Antibody variants against small ribosomal subunit protein uS7c

The target is small ribosomal subunit protein uS7c (rps7) from Euglena longa: MSTRKLQKRKILPNDSIYNSLLVSQTINKILSKGKKNIARYIFYKSMQNIEKIKNENPLDIFKKAVDNATPSIELRTQKRKKGQISKISIKTKLERRNKIALKFIINSAKKRSEKNIIQKLQGEILDAYNNTGAAVQKKEEIEKSKSPVNNNKKFISKNKKSKNKKQKKRLKRKKNIY

The starting antibody Fv, with its heavy and light chains each numbered sequentially: VH: QITLKESGPTLVKPTQTLTLTCTVSGFSLSSYYVHWIRQPPGKALEWLGVIYWSDNTDYNAAFMSRLTITKDNSKNQVVLTMNNMDPVDTATYYCARDFYDFTGYGMDVWGQGTLVTVSS VL: DIQMTQSPSSLSASVGDRVTITCKASQEISNYVAWYQQKPGKAPKLLIYAASSLQSGVPDRFSGSGYGTDFTFTISSLQPEDIATYFCQQYDSFPYTFGQGTKLEIK

Predicted complex (target, then binder):
Amino acid sequence: MSTRKLQKRKILPNDSIYNSLLVSQTINKILSKGKKNIARYIFYKSMQNIEKIKNENPLDIFKKAVDNATPSIELRTQKRKKGQISKISIKTKLERRNKIALKFIINSAKKRSEKNIIQKLQGEILDAYNNTGAAVQKKEEIEKSKSPVNNNKKFISKNKKSKNKKQKKRLKRKKNIY
Amino acid sequence: QITLKESGPTLVKPTQTLTLTCTVSGFSLSSYYVHWIRQPPGKALEWLGVIYWSDNTDYNAAFMSRLTITKDNSKNQVVLTMNNMDPVDTATYYCARDFYDFTGYGMDVWGQGTLVTVSS
Amino acid sequence: DIQMTQSPSSLSASVGDRVTITCKASQEISNYVAWYQQKPGKAPKLLIYAASSLQSGVPDRFSGSGYGTDFTFTISSLQPEDIATYFCQQYDSFPYTFGQGTKLEIK
């Protein structure tokens, strides 16, 4: 299947509270189609609670959480000869990688032990903001699977002009991930 | 109203480390990405790297080995550090904000630029 | 790296003329193209993003079109203040890359 490019966000307007497409995208991913009012309530209440806990702009907290959960690459399924299936690492555009981060945050939140989905979502957002939690762990797992074999030797042999490649926190990316 | 301003040395000797500071006003570094771009005299613009809403970054691979971008949101500052400067690095250096919100907008506000000359 | 090939490299036109500048990407980039104006001694100014969306505050005589690899920037009726260098930029993938520019002059 060829990747179809989105021309723009023609079907999803900015949200009414933060005037943010990021927020609209998040709300759209929380629940199945047709349950948008419930999804809005869940997200906005989570953000309200975060603001009370942190006494900071909750949109800025959410943006940092999304960045922390955003992988540097994407694994895509590729069909090979005779129906064999393999996964390859692809460097996709930031918008698509951010959408992966939203799915990590929402899906990880649903698996948490808190009493209700609002507390689950706020907990996962706060953990990702602190660069921890299941969503960030998912992001780190993707980045580990991309690491080249013998990076040190290949990096040196490839060139003294560039250093490198990735790992745990973004600070490590400058060593191993180009 | 919305401004970015590059500051730092205008003359650097070969092998030295360049440090430029981009001071922003009228917006929060928590809400916008900031890019560094340079323009060698008479040549095309070259993208150097970006710092996100967090402290995470991406760099042009051609410069990645000697380039670091950091920021301090409380000081409204984004800092470019480039090691091992060479005369070919002579250029006007810009910082620019990007008001990315899943659409990948272009860089909508740029600083005035600062010319950095690398020579003996 | 995605190369952005811009043409022409320079252009002379009269006030009121329709001006067209093209930009070709070395690979498919859907609509992830921006167009900038840079006047002498000034920083670049964003005019067009997403190939065809006009930036806020930019006069509607400026427009853009294209998808995939071939992109066009148009000034419908050239004004004296439009003397500048114009360049495209792709933002589909890192590193972001810029065209070499088109220097626009008034006859």
């Amino acid at each position: 299947m060829s990747t179809r490019k989105l021309q723009k966000r023609k079907i999803l307007p900015n949200d009414s509270i933060y005037n943010s497409l990021l927020v609209s995208q998040t709300i759209n991913k929380i629940l199945s189609k047709g349950k948008k009012n419930i999804a809005r309530y869940i997200f906005y209440k989570s953000m309200q609670n975060i603001e009370k806990i942190k006494n900071e702009n909750p949109l800025d907290i959410f943006k940092k959480a999304v960045d922390n959960a955003t992988p540097s690459i994407e694994l895509r399924t590729q069909k090979r000869k005779k129906g064999q299936i393999s996964k390859i690492s692809i460097k996709t555009k930031l918008e698509r990688r951010n959408k992966i981060a939203l799915k990590f945050i929402i899906n990880s939140a649903k698996k948490r032990s808190e009493k209700n989905i609002i507390q689950k979502l706020q907990g996962e957002i706060l953990d990702a903001y602190n660069n921890t939690g299941a969503a960030v762990q998912k992001k780190e797992e993707i980045e580990k699977s991309k690491s080249p074999v013998n990076n040190n030797k290949k990096f040196i042999s490839k060139n003294k002009k560039s250093k490198n490649k990735k790992q745990k926190k973004r600070l490590k990316r400058k060593k191993n991930i180009y | 109203q919305i401004t970015l301003k590059e500051s730092g040395p205008t003359l650097v000797k070969p092998t030295q480390t360049l440090t430029l500071t981009c001071t922003v006003s009228g917006f929060s570094l928590s809400s916008y990405y900031v890019h560094w771009i340079r323009q060698p005299p008479g040549k095309a613009l070259e993208w150097l790297g970006v710092i996100y809403w967090s402290d995470n970054t991406d760099y042009n691979a051609a410069f990645m080995s000697r380039l670091t971008i950091t920021k301090d949101n409380s000081k409204n500052q984004v800092v470019l550090t480039m090691n091992n400067m060479d005369p070919v690095d002579t250029a006007t250096y810009y910082c620019a904000r990007d008001f990315y919100d899943f659409t990948g907008y272009g860089m909508d506000v740029w600083g005035q630029g600062t010319l950095v000359t690398v020579s003996s | 790296d995605i190369q952005m090939t811009q043409s022409p490299s320079s252009l002379s036109a009269s006030v009121g003329d329709r001006v067209t500048i093209t930009c070709k990407a070395s690979q498919e980039i859907s609509n992830y193209v921006a167009w900038y104006q840079q006047k002498p001694g000034k920083a670049p100014k964003l005019l067009i993003y997403a190939a065809s969306s006009l930036q806020s505050g930019v006069p509607d005589r400026f427009s853009g079109s294209g998808y995939g690899t071939d992109f066009t920037f148009t000034i419908s009726s050239l004004q004296p203040e439009d003397i500048a260098t114009y360049f495209c930029q792709q933002y589909d993938s890192f590193p972001y890359t810029f065209g070499q520019g088109t220097k626009l002059e008034i006859k």

All structures and binding outcomes here come from computation, and none has been measured.

With the starting antibody as the reference, what does heavy T103Q do, given that the threonine only grazes target Leu21? Predicted binding is essentially unchanged, and the reference stays. In a different pose, the glutamine brushes target Asn14 and Asn19, apparently trading one marginal contact for another.

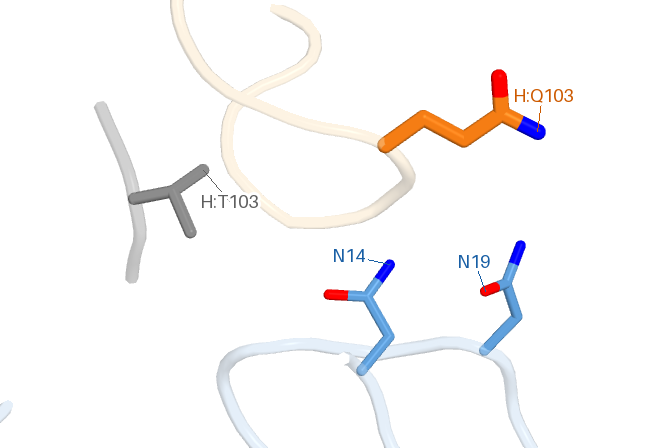
Heavy T103Q with target Asn14 and Asn19, the earlier binder overlaid on the new pose (old side chain gray, new orange, target residues blue). Throughout, dashed lines are the polar contacts of just the one model drawn; some don't hold up in repeat predictions, and the text doesn't count them.

Light Asp92 forms a salt bridge with target Lys93, so how does light D92Y fare? It ranks far worse and is dropped. The variant cannot be placed reliably on the target, which suggests that a bulky, neutral ring is a poor substitute for the negative charge.

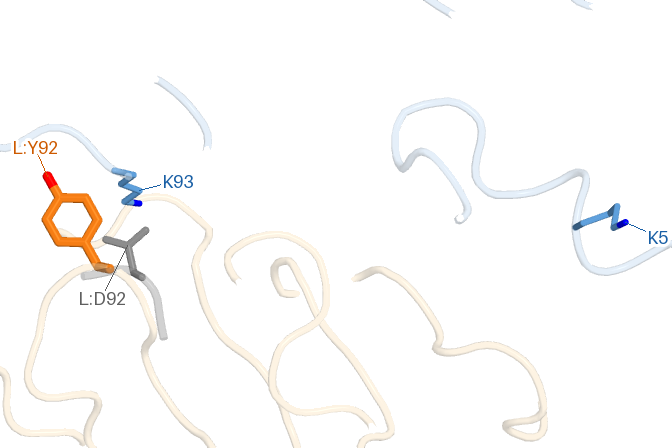
Light D92Y with target Lys5 and Lys93.

What follows when heavy T103R replaces the threonine at the edge of target Leu21? Predicted binding is improved, and this variant becomes the reference. Arginine rests against Leu21, perhaps because its long chain reaches farther than threonine or glutamine. The pose shifts, parting heavy Tyr33 from target Leu94 and light Tyr32 from target Lys93.

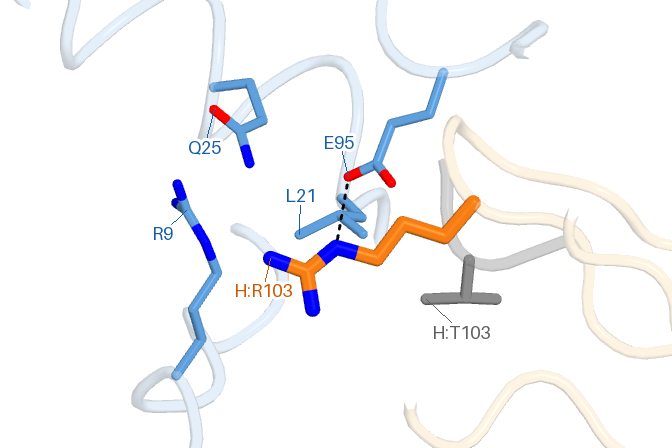
Heavy T103R with target Arg9, Leu21, Gln25 and Glu95.

Heavy Ser31 hydrogen-bonds to target Asp60 and Lys63, heavy Asp101 to target Ser20 and the Leu21 backbone, and heavy Tyr105 has no lasting partner. How does heavy S31Y/D101S/Y105M compare? It ranks far lower and is set aside. No dependable pose emerges. Lost hydrogen bonds are a plausible cause, but no single replacement can be blamed.

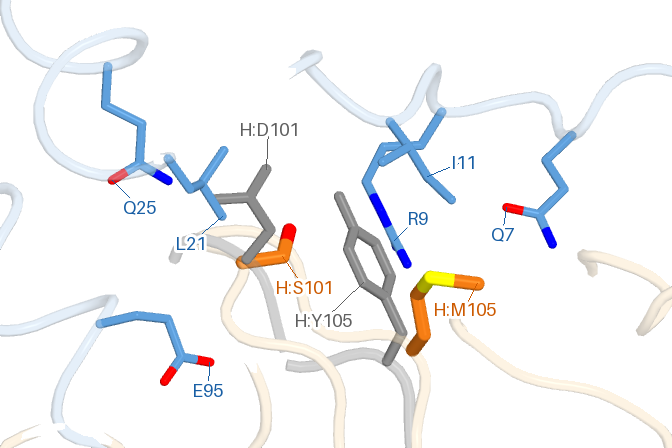
Heavy D101S/Y105M with target Gln7, Arg9, Ile11, Leu21, Gln25 and Glu95, the earlier binder overlaid on the new pose.

Heavy Phe99 makes no consistent contact, heavy Phe102 lies against target Leu22 and Asn98, and light Tyr32 hydrogen-bonds to target Glu95. What comes of heavy F99R/F102Y with light Y32N? The combination probably ranks worse, so the reference holds. In a shifted pose, heavy Arg99 finds no partner, heavy Tyr102 hydrogen-bonds to target Lys63, and light Asn32 hardly reaches Glu95. Heavy Tyr33 gains a bond to target Arg97, while heavy Trp53 leaves target Asp67. Disturbed aromatic packing may contribute, though the replacements cannot be judged separately.

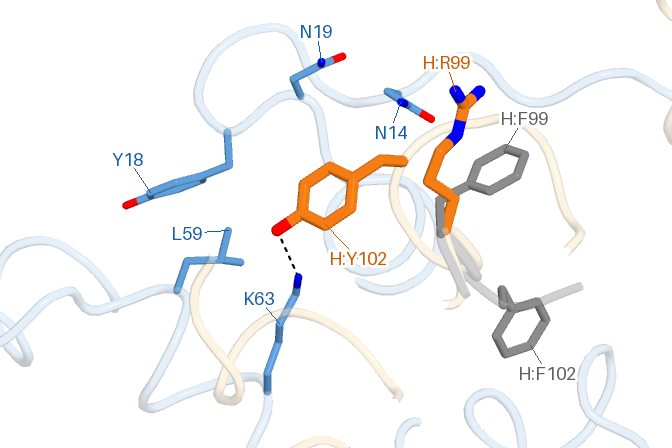
Heavy F99R/F102Y with target Asn14, Tyr18, Asn19, Leu59 and Lys63, the earlier binder overlaid on the new pose.

How does heavy D58V rank, given that the reference's aspartate forms a salt bridge with target Arg97? It is predicted to be very harmful and is discarded. Its pose is uncertain, but valine cannot pair with a positive charge, which likely accounts for the loss.

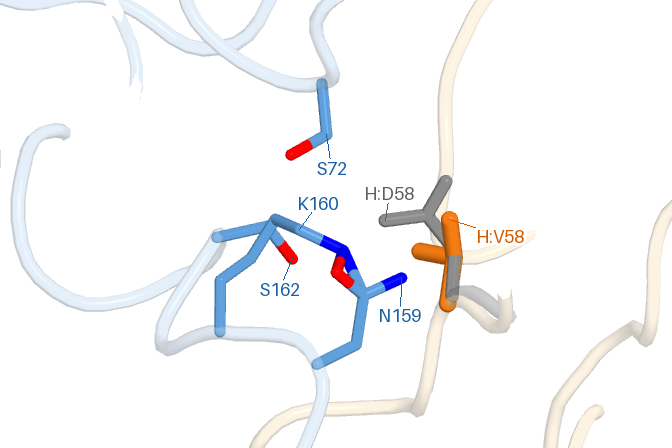
Heavy D58V with target Ser72, Asn159, Lys160 and Ser162, the earlier binder overlaid on the new pose.

Heavy Trp53 sits against target Leu22, Lys63 and Asp67, while heavy Phe99 and light Glu28 lack regular partners. What is the effect of heavy W53Y/F99Y with light E28D? The variant ranks far better and takes over as the reference. Heavy Tyr53 lies along target Lys63, Lys64 and Asp67, keeping its backbone bond to Asp67. Heavy Tyr99 skims Lys63, and the backbone of light Asp28 bonds to target Lys93. As the pose shifts, heavy Asp101 gains a salt bridge with Lys63, though heavy Ser31 and Ser54 lose hydrogen bonds. Tyrosine may suit this charged helix better than the larger tryptophan, but the credit belongs to the set.

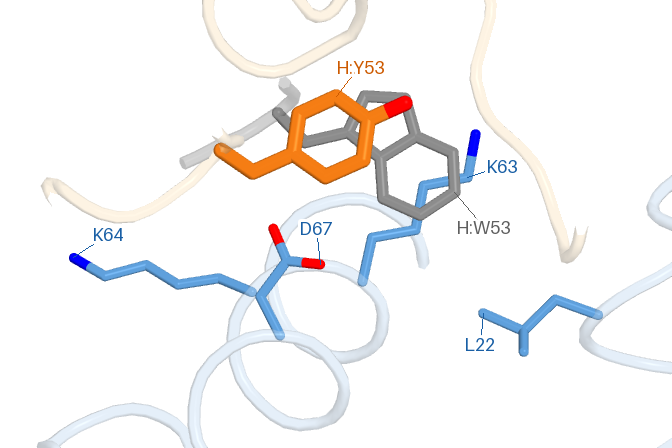
Heavy W53Y with target Leu22, Lys63, Lys64 and Asp67.

Light Phe94 leans on target Leu94, so what does light F94W bring? It ranks about level and is not kept. Tryptophan meets the same leucine, suggesting that either ring covers this hydrophobic spot. New contacts elsewhere, including a bond from heavy Ser31 to target Asp60, bring no evident benefit.

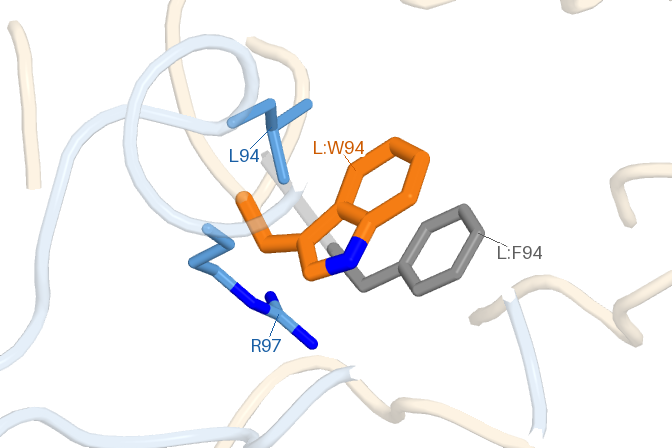
Light F94W with target Leu94 and Arg97.

Now that heavy Ser31 only brushes target Asp60, what happens with heavy S31D? Predicted binding is sharply reduced, and serine stays. There is no trustworthy pose to inspect, but repulsion between neighboring aspartates is a reasonable inference. Even a faint contact can restrict which charge fits.

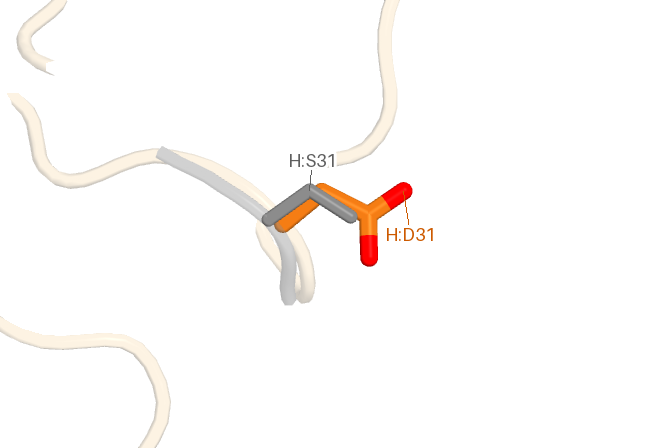
Heavy S31D, with the earlier binder overlaid on the new pose.

Light Ser93 just reaches target Lys93 and Leu94. Where does light S93H rank? It comes out about even with the reference, which is retained. Histidine settles against Lys93 and the pose shifts. Heavy Tyr52, Ser54 and Asn56 gain contacts while light Asp28 and Asp92 lose some, so the changes may cancel.

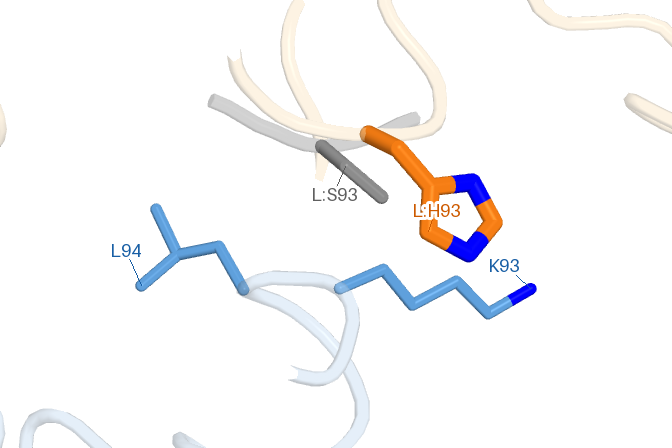
Light S93H with target Lys93 and Leu94.

And what of light S93D, at the same serine beside target Lys93 and Leu94? It ranks slightly higher and becomes the reference. Aspartate also lies against Lys93, and since histidine does so without benefit, the negative charge may supply the small advantage. In the shifted pose, heavy Tyr33 and Tyr52 meet Leu94, while heavy Asp101 gives up its salt bridge with target Lys63.

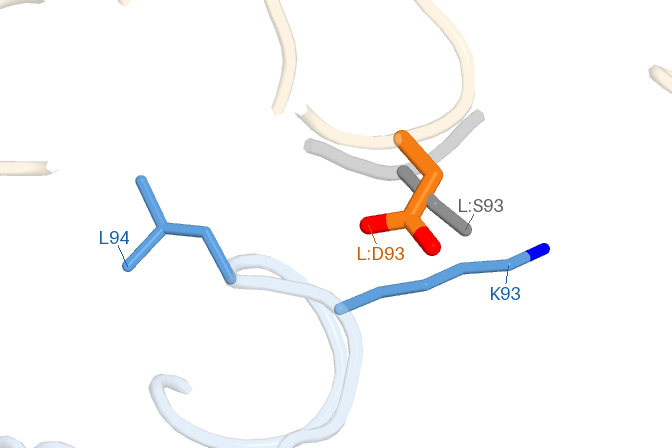
Light S93D with target Lys93 and Leu94.

Heavy Tyr33 hydrogen-bonds to target Asp67 and presses against both it and target Leu94. How does heavy Y33N do? It ranks far worse and is rejected. The pose is unresolved, but asparagine is probably too short to span the polar and hydrophobic partners that tyrosine joins.

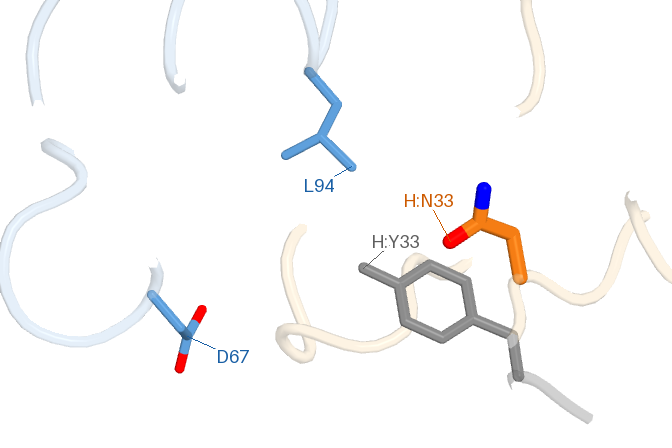
Heavy Y33N with target Asp67 and Leu94.

Heavy Tyr52 also lies against target Asp67 and Leu94, while light Ser30 grazes target Arg9. What results from heavy Y52N with light S30D? The pair is predicted to be harmless but no improvement, leaving the reference in place. Heavy Asn52 keeps only the Asp67 contact, light Asp30 meets target Lys8, and heavy Ser54 gains hydrogen bonds to target Lys64 and Asn68. This ring may be dispensable, or the gains may mask its loss.

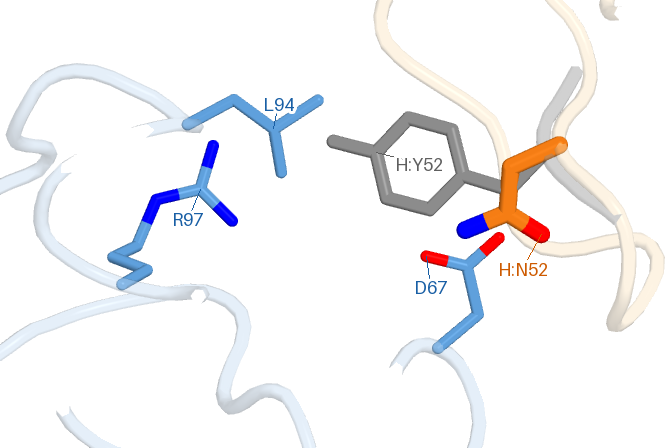
Heavy Y52N with target Asp67, Leu94 and Arg97.

Heavy Tyr100 rests on target Leu94 and bonds through its backbone to target Lys63. What does heavy Y100D do? Predicted binding is greatly reduced, so tyrosine remains. The backbone bond survives, but the Leu94 contact goes, and heavy Tyr33 and Tyr52 also leave that leucine as the pose shifts. A small, charged side chain seems ill suited to this hydrophobic cluster.

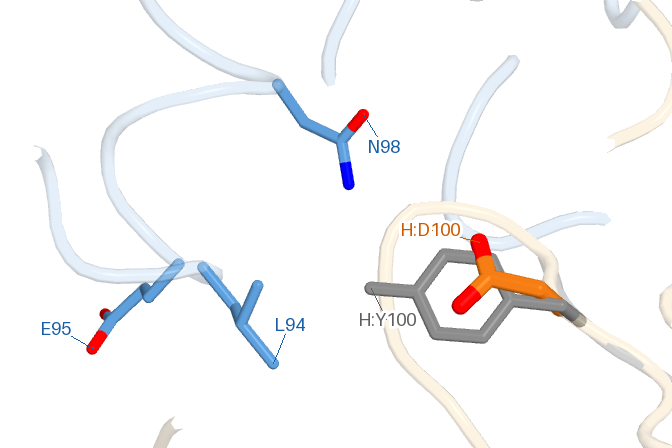
Heavy Y100D with target Leu94, Glu95 and Asn98.

The best design overall carries heavy W53Y/F99Y/T103R and light E28D/S93D, ranks far better than the start, and has a confidently predicted interface: VH: QITLKESGPTLVKPTQTLTLTCTVSGFSLSSYYVHWIRQPPGKALEWLGVIYYSDNTDYNAAFMSRLTITKDNSKNQVVLTMNNMDPVDTATYYCARDYYDFRGYGMDVWGQGTLVTVSS VL: DIQMTQSPSSLSASVGDRVTITCKASQDISNYVAWYQQKPGKAPKLLIYAASSLQSGVPDRFSGSGYGTDFTFTISSLQPEDIATYFCQQYDDFPYTFGQGTKLEIK

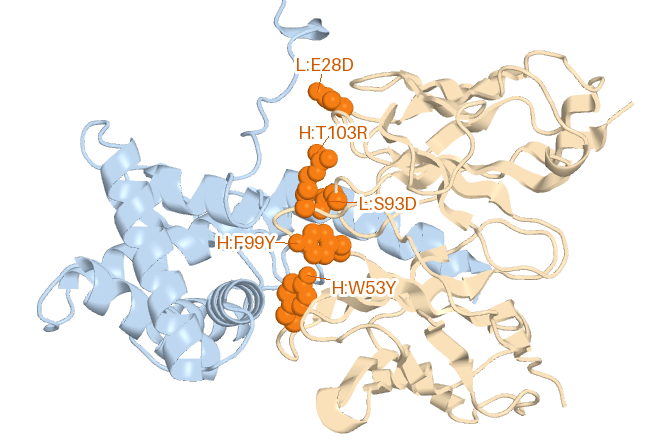
The final complex, with the target pale blue, the binder pale orange and side chains that differ from the start as orange spheres.

The predictions favor aromatic side chains around target Leu94, especially tyrosines at heavy 33 and 100, with phenylalanine or tryptophan at light 94. Tyrosines at heavy 53 and 99 meet the target helix bearing Lys63, although they are supported only as a set with light Asp28. Beside target Leu21, arginine is preferred at heavy 103. Heavy Asp101 and Phe102 supply hydrogen bonds and packing there, but neither is tested alone.

The predictions also favor acids facing the target's basic residues: heavy Asp58 by Lys91 and Arg97, and light Asp92 and, more modestly, light Asp93 by Lys93. They argue against removing those salt bridges, shrinking heavy Tyr33 or Tyr100 to small polar residues, or placing an acid at heavy 31 next to target Asp60.